# Editing a nanobody against a RelE family toxin

## The starting design

The design begins as a 123-residue nanobody set against a type II toxin-antitoxin system RelE family toxin from Paenibacillus. All structures and binding outcomes described here are computed predictions, and none comes from an assay.

Target sequence: MFTIEFVSKRVEKEMNGFRKEEIITIQNVLEILTNNPRPLHLDYGSVNRCSEVKRIKAKRIRMFYTIDDKKGIIYIGKIDNRDSHCYGKNIRTWFTAS

Starting nanobody: QVQLQESGGGLVQAGGSLRLSCAASERIFRLHAMGWFRQAPGREREFLAQILTIVGYPYYAESVKDRTTISRDNAKNTVYLEMNNLNADDTGIYFCAATNRALSDNEEEYKYWGQGTQVTVSS

Computed backbone of the complex, before any changes:
Amino acid sequence: MFTIEFVSKRVEKEMNGFRKEEIITIQNVLEILTNNPRPLHLDYGSVNRCSEVKRIKAKRIRMFYTIDDKKGIIYIGKIDNRDSHCYGKNIRTWFTAS
Amino acid sequence: QVQLQESGGGLVQAGGSLRLSCAASERIFRLHAMGWFRQAPGREREFLAQILTIVGYPYYAESVKDRTTISRDNAKNTVYLEMNNLNADDTGIYFCAATNRALSDNEEEYKYWGQGTQVTVSS
Repeated sequence: MFTIEFVSKRVEKEMNGFRKEEIITIQNVLEILTNNPRPLHLDYGSVNRCSEVKRIKAKRIRMFYTIDDKKGIIYIGKIDNRDSHCYGKNIRTWFTAS
Repeated sequence: QVQLQESGGGLVQAGGSLRLSCAASERIFRLHAMGWFRQAPGREREFLAQILTIVGYPYYAESVKDRTTISRDNAKNTVYLEMNNLNADDTGIYFCAATNRALSDNEEEYKYWGQGTQVTVSS
């Protein structure tokens, strides 16, 4: 069973602009991750050229996270509710401010 | 025994603040949401606030939202209630509870309850 950690208060504040339905969607997905950090039945995958970073899409919500299997921790590095194009090479920097 | 345990009650002066804690087992904390209710002597139990525990999203009763804050600490499986500018009408037993229903002010939807902690507001 995994614990969810947001890598910084920035990530938690990203949710301030979401609608209530989107907040509930995020909560539901994060609950799934605590029991199954690699949920093959969701729109789940690894980020190209950054395979340690996982991505889940649920409706318009995209969540990016890493998994520490030894500690049983999932680090949430980014939550976005837009149809964003490429995030580029900056993805790893979301997690380096631990 | 799977329990919710409130703490932080007691005697508070009018105009002061309360800060309550509710420790839960990991299973109950991760159920979905946790909330606070209170019951004044001779009155029905009333909803105060709920928080979606993983994301930390709060939902408040309109009557207290201007002076109340609910928060949580995922590492400690604990939720907190802060309420400012207390008056005598805030005297009562404060209960922590857990539910699988988001944004619910209906006590019948809450499956697990603490024993409550007494808060008494004196003038």

Numbering is sequential along each chain and follows no antibody scheme. The binder sits mainly on a helical stretch of the target. In CDR1, Arg30 rests against target Met1 and Thr34, while His32 hydrogen-bonds to target Gln27 and Glu31. In CDR2, Leu52 lies against target Gln27, Ile54 against Ile4, Gln27, Leu30 and Glu31, Val55 against Met15, Ile26 and Gln27, and Tyr57 against Ile23. Both Ile54 and Val55 make backbone hydrogen bonds to Gln27. In CDR3, Ala102 and Leu103 cover target Ile24, with Leu103 also reaching Lys20.

Each step edits binder residues in the template, the best design so far, and is compared with it.

## Step 1: Leu103 to Phe

The binder bearing Leu103 to Phe is predicted to engage the target more tightly than the template does. This CDR3 residue keeps target Lys20 and Ile24 and adds Ile23, while binder Val55 gains target Leu30. The broad ring probably covers the greasy helix surface more fully. Phe103 enters the template.

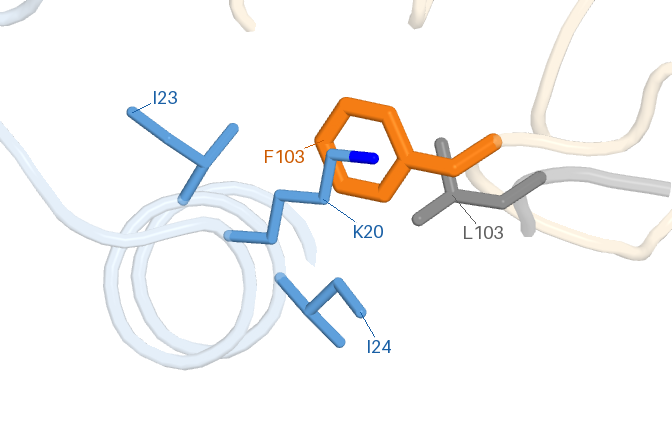
Leu103 to Phe beside target Lys20, Ile23 and Ile24, with the old side chain gray, the new one orange and target residues blue. Dashes in these pictures mark polar contacts in a single prediction; a bond that most other predictions lack is treated as absent in the text.

## Step 2: Tyr57 to Gly

When Tyr57 to Gly is modeled, the complex is greatly destabilized, and no reliable pose emerges. Glycine removes the ring that lay on target Ile23 and may also loosen CDR2. The template keeps Tyr57.

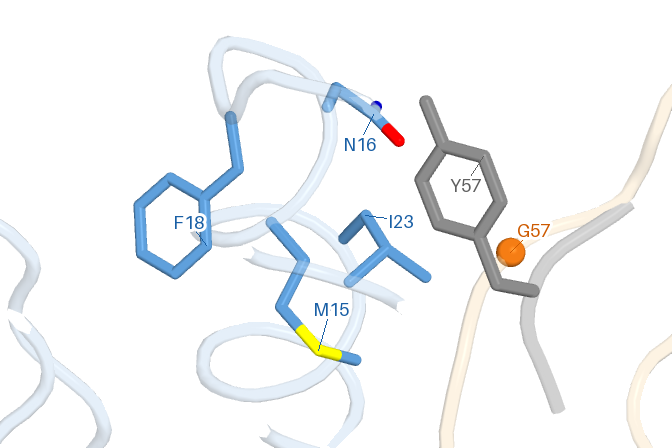
Tyr57 to Gly, laid onto the template's pose, near target Met15, Asn16, Phe18 and Ile23.

## Step 3: Tyr57 to Trp

What Tyr57 to Trp does is sharply reduce predicted binding. Tryptophan retains target Ile23 and adds Met15, so lost contact does not explain the result. The larger ring may fit this site awkwardly. The edit is dropped.

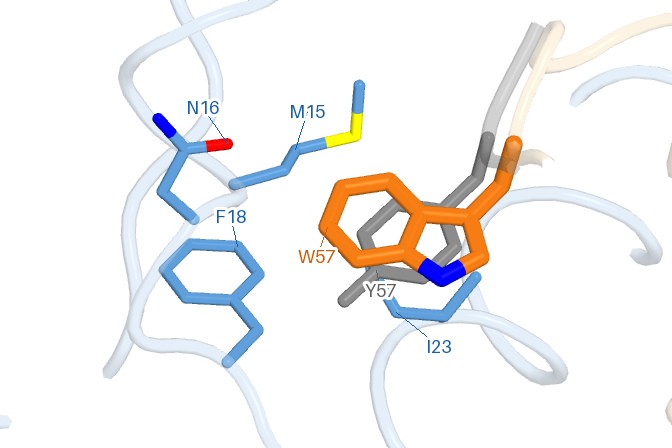
Tyr57 to Trp near target Met15, Asn16, Phe18 and Ile23.

## Step 4: Phe29 to Val, His32 to Ser and Ala102 to Lys

The modeled interface after these edits is plausibly more stable. In CDR1, Val29 reaches target Met1, where Phe29 had no lasting contact, and binder Arg27 joins it. Ser32 preserves histidine's hydrogen bonds to target Gln27 and Glu31 with less bulk. Where Ala102 touched only target Ile24, lysine also lies along Gln27, hydrogen-bonds to Asn28 and forms a salt bridge with Glu31. Binder Val55 loses target Leu30.

Lysine's nonpolar stem and charged tip appear well matched to this mixed surface, but no edit can be credited separately. All three enter the template.

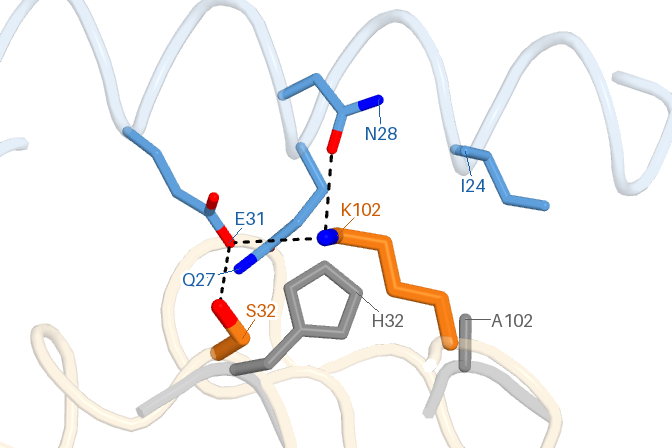
His32 to Ser and Ala102 to Lys beside target Ile24, Gln27, Asn28 and Glu31.

## Step 5: Val55 to Ile

The binder bearing Val55 to Ile is expected to engage the target about as tightly as the template does. Isoleucine keeps target Met15 and the backbone bond to Gln27, but trades packing on Gln27 for Phe6. Binder Ile54 loses its own backbone bond to Gln27, so gains and losses may cancel. Val55 stays.

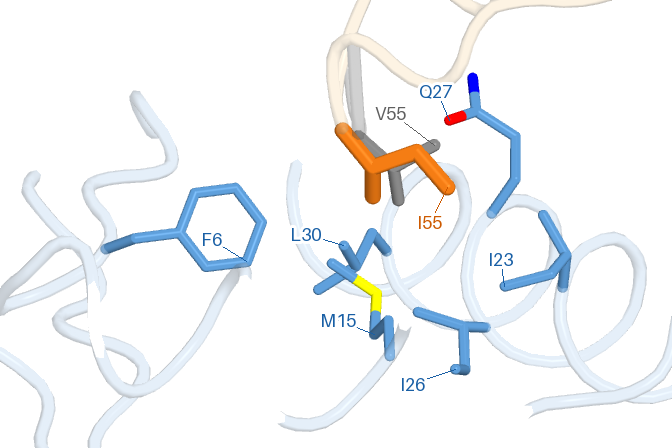
Val55 to Ile among target Phe6, Met15, Ile23, Ile26, Gln27 and Leu30.

## Step 6: Tyr57 to Trp

When Tyr57 to Trp is modeled on the current template, the complex is again strongly destabilized. Besides target Ile23, the indole touches Met15 and hydrogen-bonds to Asn16. Binder Val55 gains target Ile4 and Phe6, Ile54 gives up Gln27 and gains Thr34, and binder Arg27 leaves Met1. This suggests that the bulkier ring shifts CDR2 from its seat. Tyr57 remains.

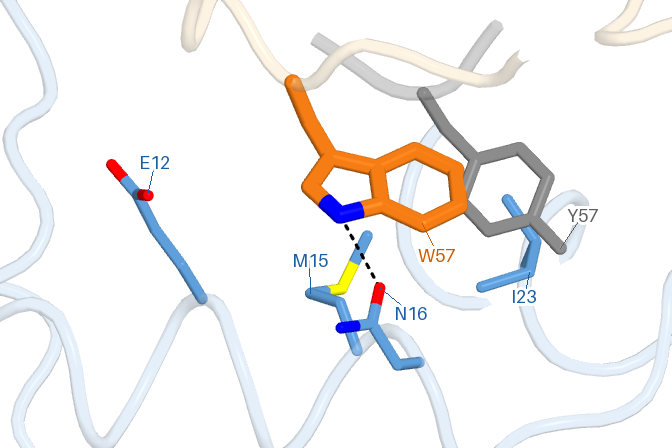
Tyr57 to Trp near target Glu12, Met15, Asn16 and Ile23.

## Step 7: Val55 to Ile, Tyr59 to Phe and Phe103 to Tyr

Together, these edits greatly reduce predicted binding. Ile55 again reaches target Phe6, and Phe59 in CDR2 settles on Lys20, which tyrosine only grazed. Tyr103 loses target Ile23, and binder Ile54 loses Gln27. Since Ile55 alone is neutral, suspicion falls on the aromatic swaps or the combination; a hydroxyl at 103 may suit the nonpolar patch poorly. None is kept.

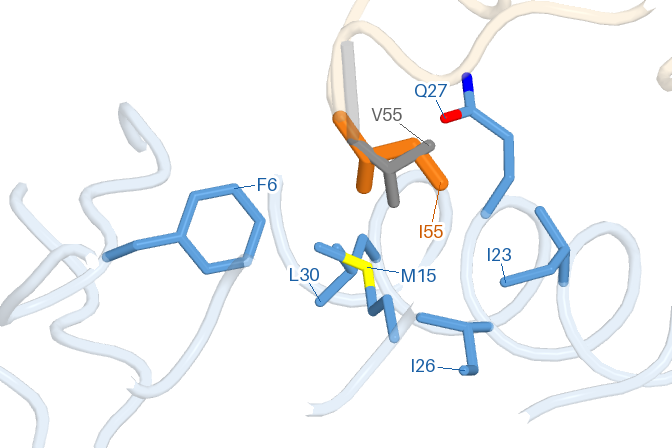
Val55 to Ile with target Phe6, Met15, Gln27 and Leu30 around it.

## Step 8: Arg27 to Met, Ile54 to Ser and Phe103 to Met

The predicted interface after these edits is far less stable, with no dependable placement of the binder. Small, polar serine is unlikely to replace Ile54 against target Ile4 and Leu30. However, the ring on target Ile23 and Ile24 and the arginine on Met1 disappear too, so the cause is unresolved. The template stands.

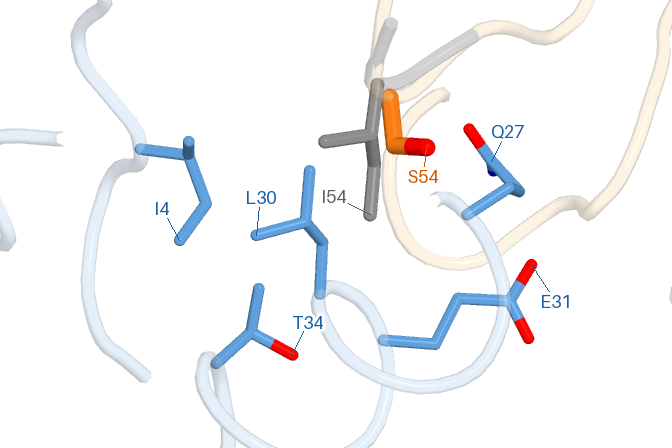
Ile54 to Ser, laid onto the template's pose, near target Ile4, Gln27, Leu30, Glu31 and Thr34.

## Step 9: Leu52 to Tyr, Ile54 to Tyr and Lys102 to Tyr

The binder bearing these tyrosines is predicted to engage the target much less tightly, and its pose is uncertain. All three original residues lay against target Gln27, where rings could crowd one another. Tyrosine also cannot supply lysine's salt bridge to target Glu31. The edits are discarded.

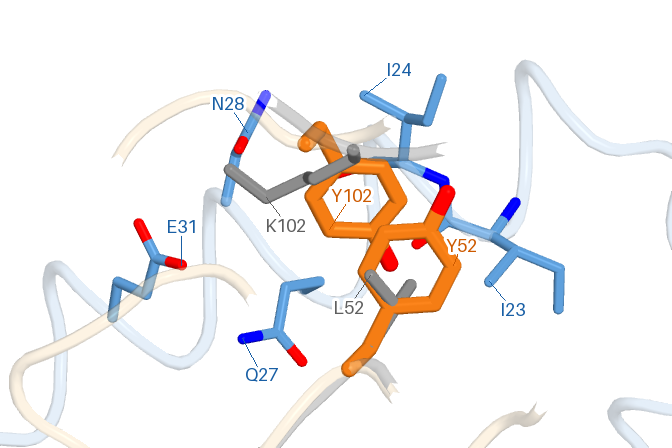
Lys102 to Tyr and Leu52 to Tyr, laid onto the template's pose, near target Ile23, Ile24, Gln27, Asn28 and Glu31.

## Step 10: Val29 to Thr, Val55 to Ile and Glu107 to Pro

When these edits are modeled, the complex is essentially unaffected. The more polar Thr29 only brushes target Met1, and binder Arg27 loses it, suggesting that these contacts matter little. Ile55 repeats the exchange of step 5. Position 107 in CDR3 has no stable target contact as either residue. The template is unchanged.

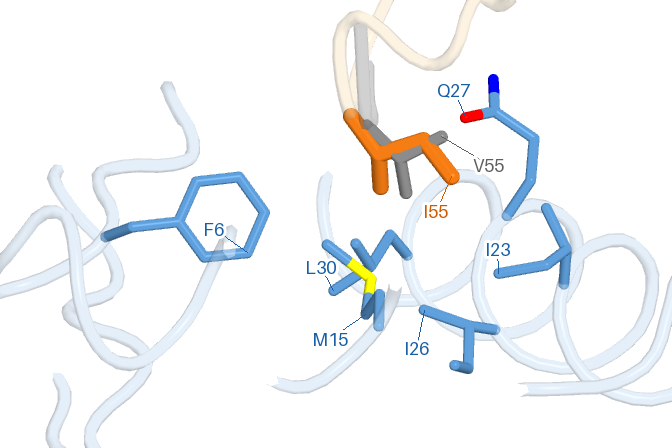
Val55 to Ile beside target Phe6, Met15, Ile26 and Gln27.

## Step 11: Arg30 to Met, Ser32 to Thr and Tyr57 to Phe

What this combination does is reduce predicted binding. Met30 still rests on target Met1, Thr32 keeps serine's hydrogen bonds while pressing against Glu31, and Phe57 adds Met15 and Asn16 to Ile23. Elsewhere, binder Arg27 and Val29 leave target Met1, and Lys102 leaves Ile24. These losses may outweigh the new packing, but no single edit can be blamed. None is retained.

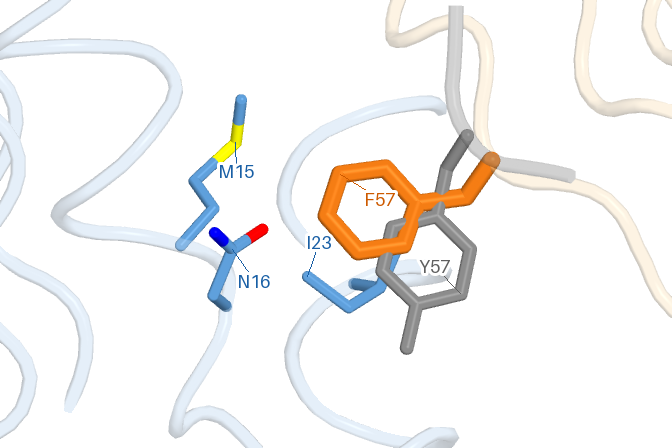
Tyr57 to Phe near target Met15, Asn16 and Ile23.

## Step 12: Ile54 to His, Val55 to Leu and Phe103 to Trp

The modeled interface after these edits is much less stable, and no trustworthy pose is found. Histidine brings a polar ring to the position facing target Ile4 and Leu30, leucine changes the branching beside Met15, and tryptophan enlarges the ring over Ile23 and Ile24. Any could disturb the fit. The template is kept.

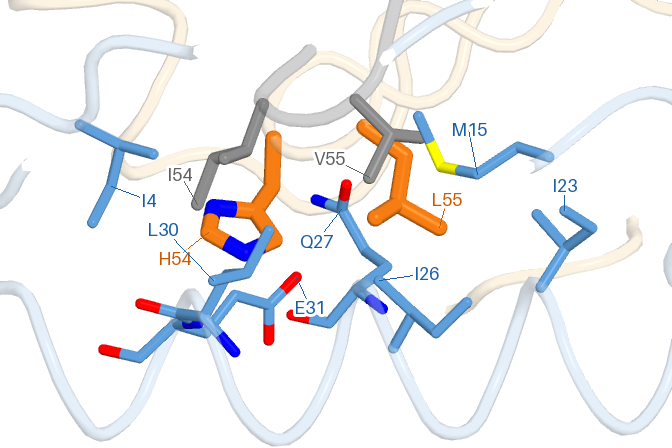
Val55 to Leu and Ile54 to His, laid onto the template's pose, near target Ile4, Met15, Gln27 and Leu30.

## Step 13: Leu52 to Phe, Ile54 to Phe and Tyr59 to Leu

The binder bearing these edits is expected to engage the target far less tightly, and cannot be placed with confidence. The new side chains at 52 and 54 remain nonpolar, so their bulk around target Gln27 is a plausible problem. Removing the Tyr59 ring near target Lys20 may also contribute. All are set aside.

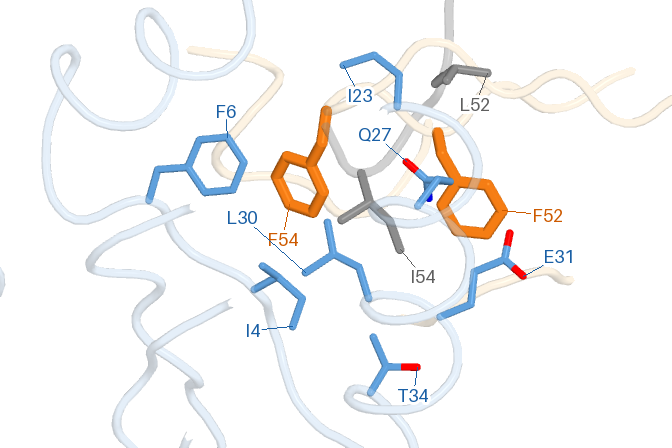
Ile54 to Phe and Leu52 to Phe near target Ile4, Ile23, Gln27, Leu30 and Glu31.

## Step 14: Arg27 to Asn, Leu52 to Gly and Tyr59 to His

When these edits are modeled, the complex is severely destabilized and has no well-defined pose. Glycine removes the side chain that lay on target Gln27, possibly leaving a gap. The other edits alter peripheral contacts with target Met1 and Lys20, and their share is unknown. Nothing is carried forward.

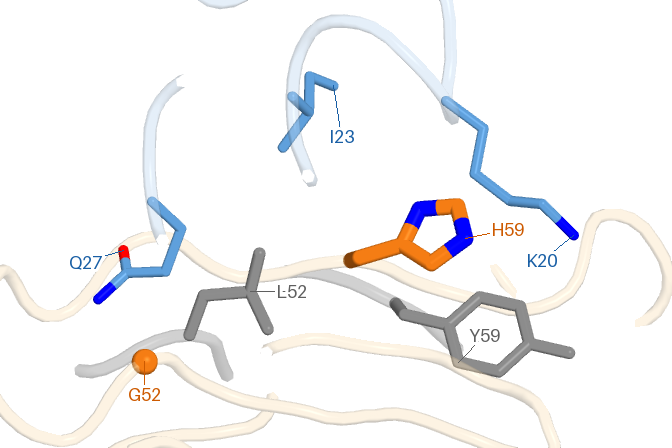
Leu52 to Gly and Tyr59 to His near target Lys20, Ile23 and Gln27.

## Step 15: Arg27 to Lys, Arg30 to Lys and Leu52 to Phe

These edits together cut predicted binding sharply. Binder Lys30 keeps target Met1, whereas Lys27 does not. Phe52 spreads from target Gln27 onto Ile23 and Ile24, but binder Val55 and Lys102 stop packing on Gln27, and Lys102 loses its bond to Asn28. The ring may displace its neighbors, although it is not tested alone. The template stands.

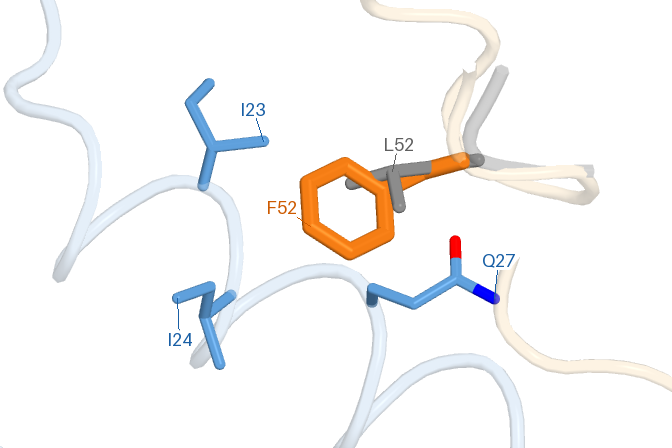
Leu52 to Phe beside target Ile23, Ile24 and Gln27.

## Step 16: Ser32 to Gly

The modeled interface after Ser32 to Gly is plausibly less stable. The backbone bond to target Gln27 survives, but the hydrogen bond to Glu31 goes with the hydroxyl, and binder Arg27 and Val29 leave target Met1. Serine's side chain therefore appears to help anchor CDR1. Ser32 stays.

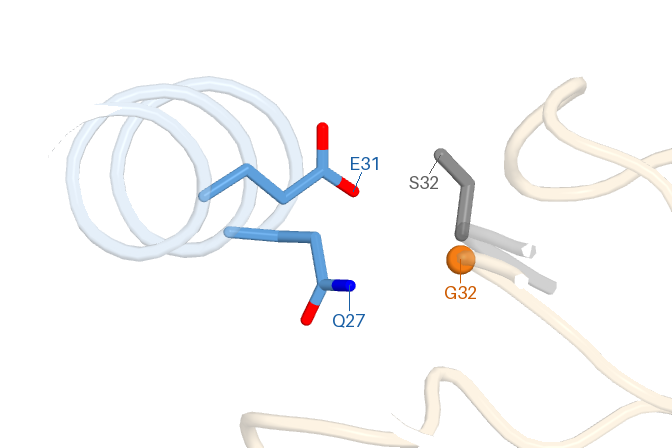
Ser32 to Gly beside target Gln27 and Glu31.

## Step 17: Leu31 to Arg and Val55 to Ile

The binder bearing these edits is predicted to engage the target more tightly than the template does. Ile55 again gains target Phe6 at the expense of packing on Gln27, and binder Ile54 loses its backbone bond there. Since Ile55 alone is neutral on this template, the comparison points to Arg31 in CDR1, at least alongside Ile55. Neither leucine nor arginine contacts the target steadily, so the contacts do not explain the gain. Both edits are kept.

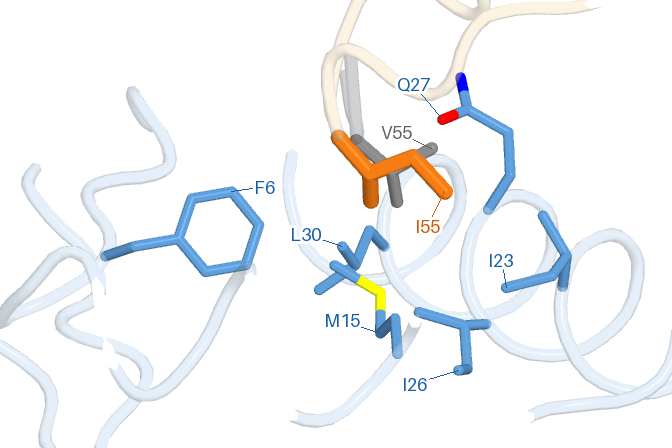
Val55 to Ile amid target Phe6, Met15, Ile23, Ile26, Gln27 and Leu30.

## The resulting design

The best design overall comes from step 17 and carries Val29, Arg31, Ser32, Ile55, Lys102 and Phe103. It is predicted to bind far better than the starting nanobody, with a confidently modeled interface.

Final sequence: QVQLQESGGGLVQAGGSLRLSCAASERIVRRSAMGWFRQAPGREREFLAQILTIIGYPYYAESVKDRTTISRDNAKNTVYLEMNNLNADDTGIYFCAATNRKFSDNEEEYKYWGQGTQVTVSS

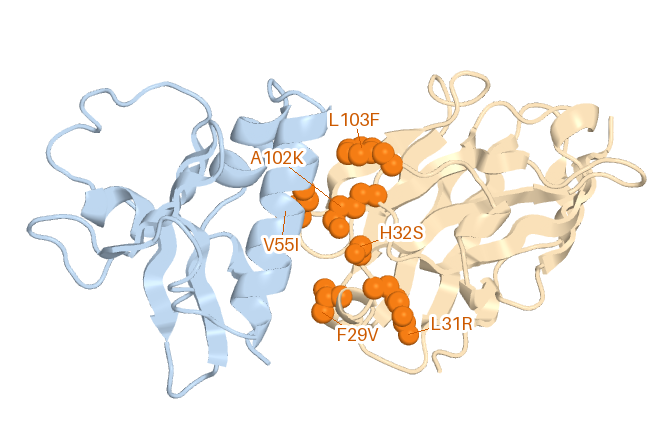
The final complex, with the target pale blue, the binder pale orange and side chains that differ from the start as orange spheres.

## What this target wants from a binder

The predictions favor nonpolar cover on the target's hydrophobic patches and polar partners for Gln27, Asn28 and Glu31. On the binder, this means phenylalanine at 103 over target Lys20, Ile23 and Ile24, and tyrosine at 57 against Ile23. In CDR2 they favor branched aliphatic residues: Leu52 on target Gln27, Ile54 against Ile4 and Leu30, and valine or isoleucine at 55 beside Met15. A small hydroxyl at 32 and lysine at 102 suit target Glu31, although lysine's contribution is never isolated. Arginine at 31 appears helpful alongside Ile55, while the contact between position 29 and target Met1 seems more forgiving.

The predictions argue against glycine at 32 and against glycine or tryptophan at 57. Every variant that replaces Leu52, Ile54, Tyr59 or Phe103 also fares far worse, though always with other edits present. Above all, they discourage larger rings in CDR2, where added contacts can come at the cost of the fit around target Gln27.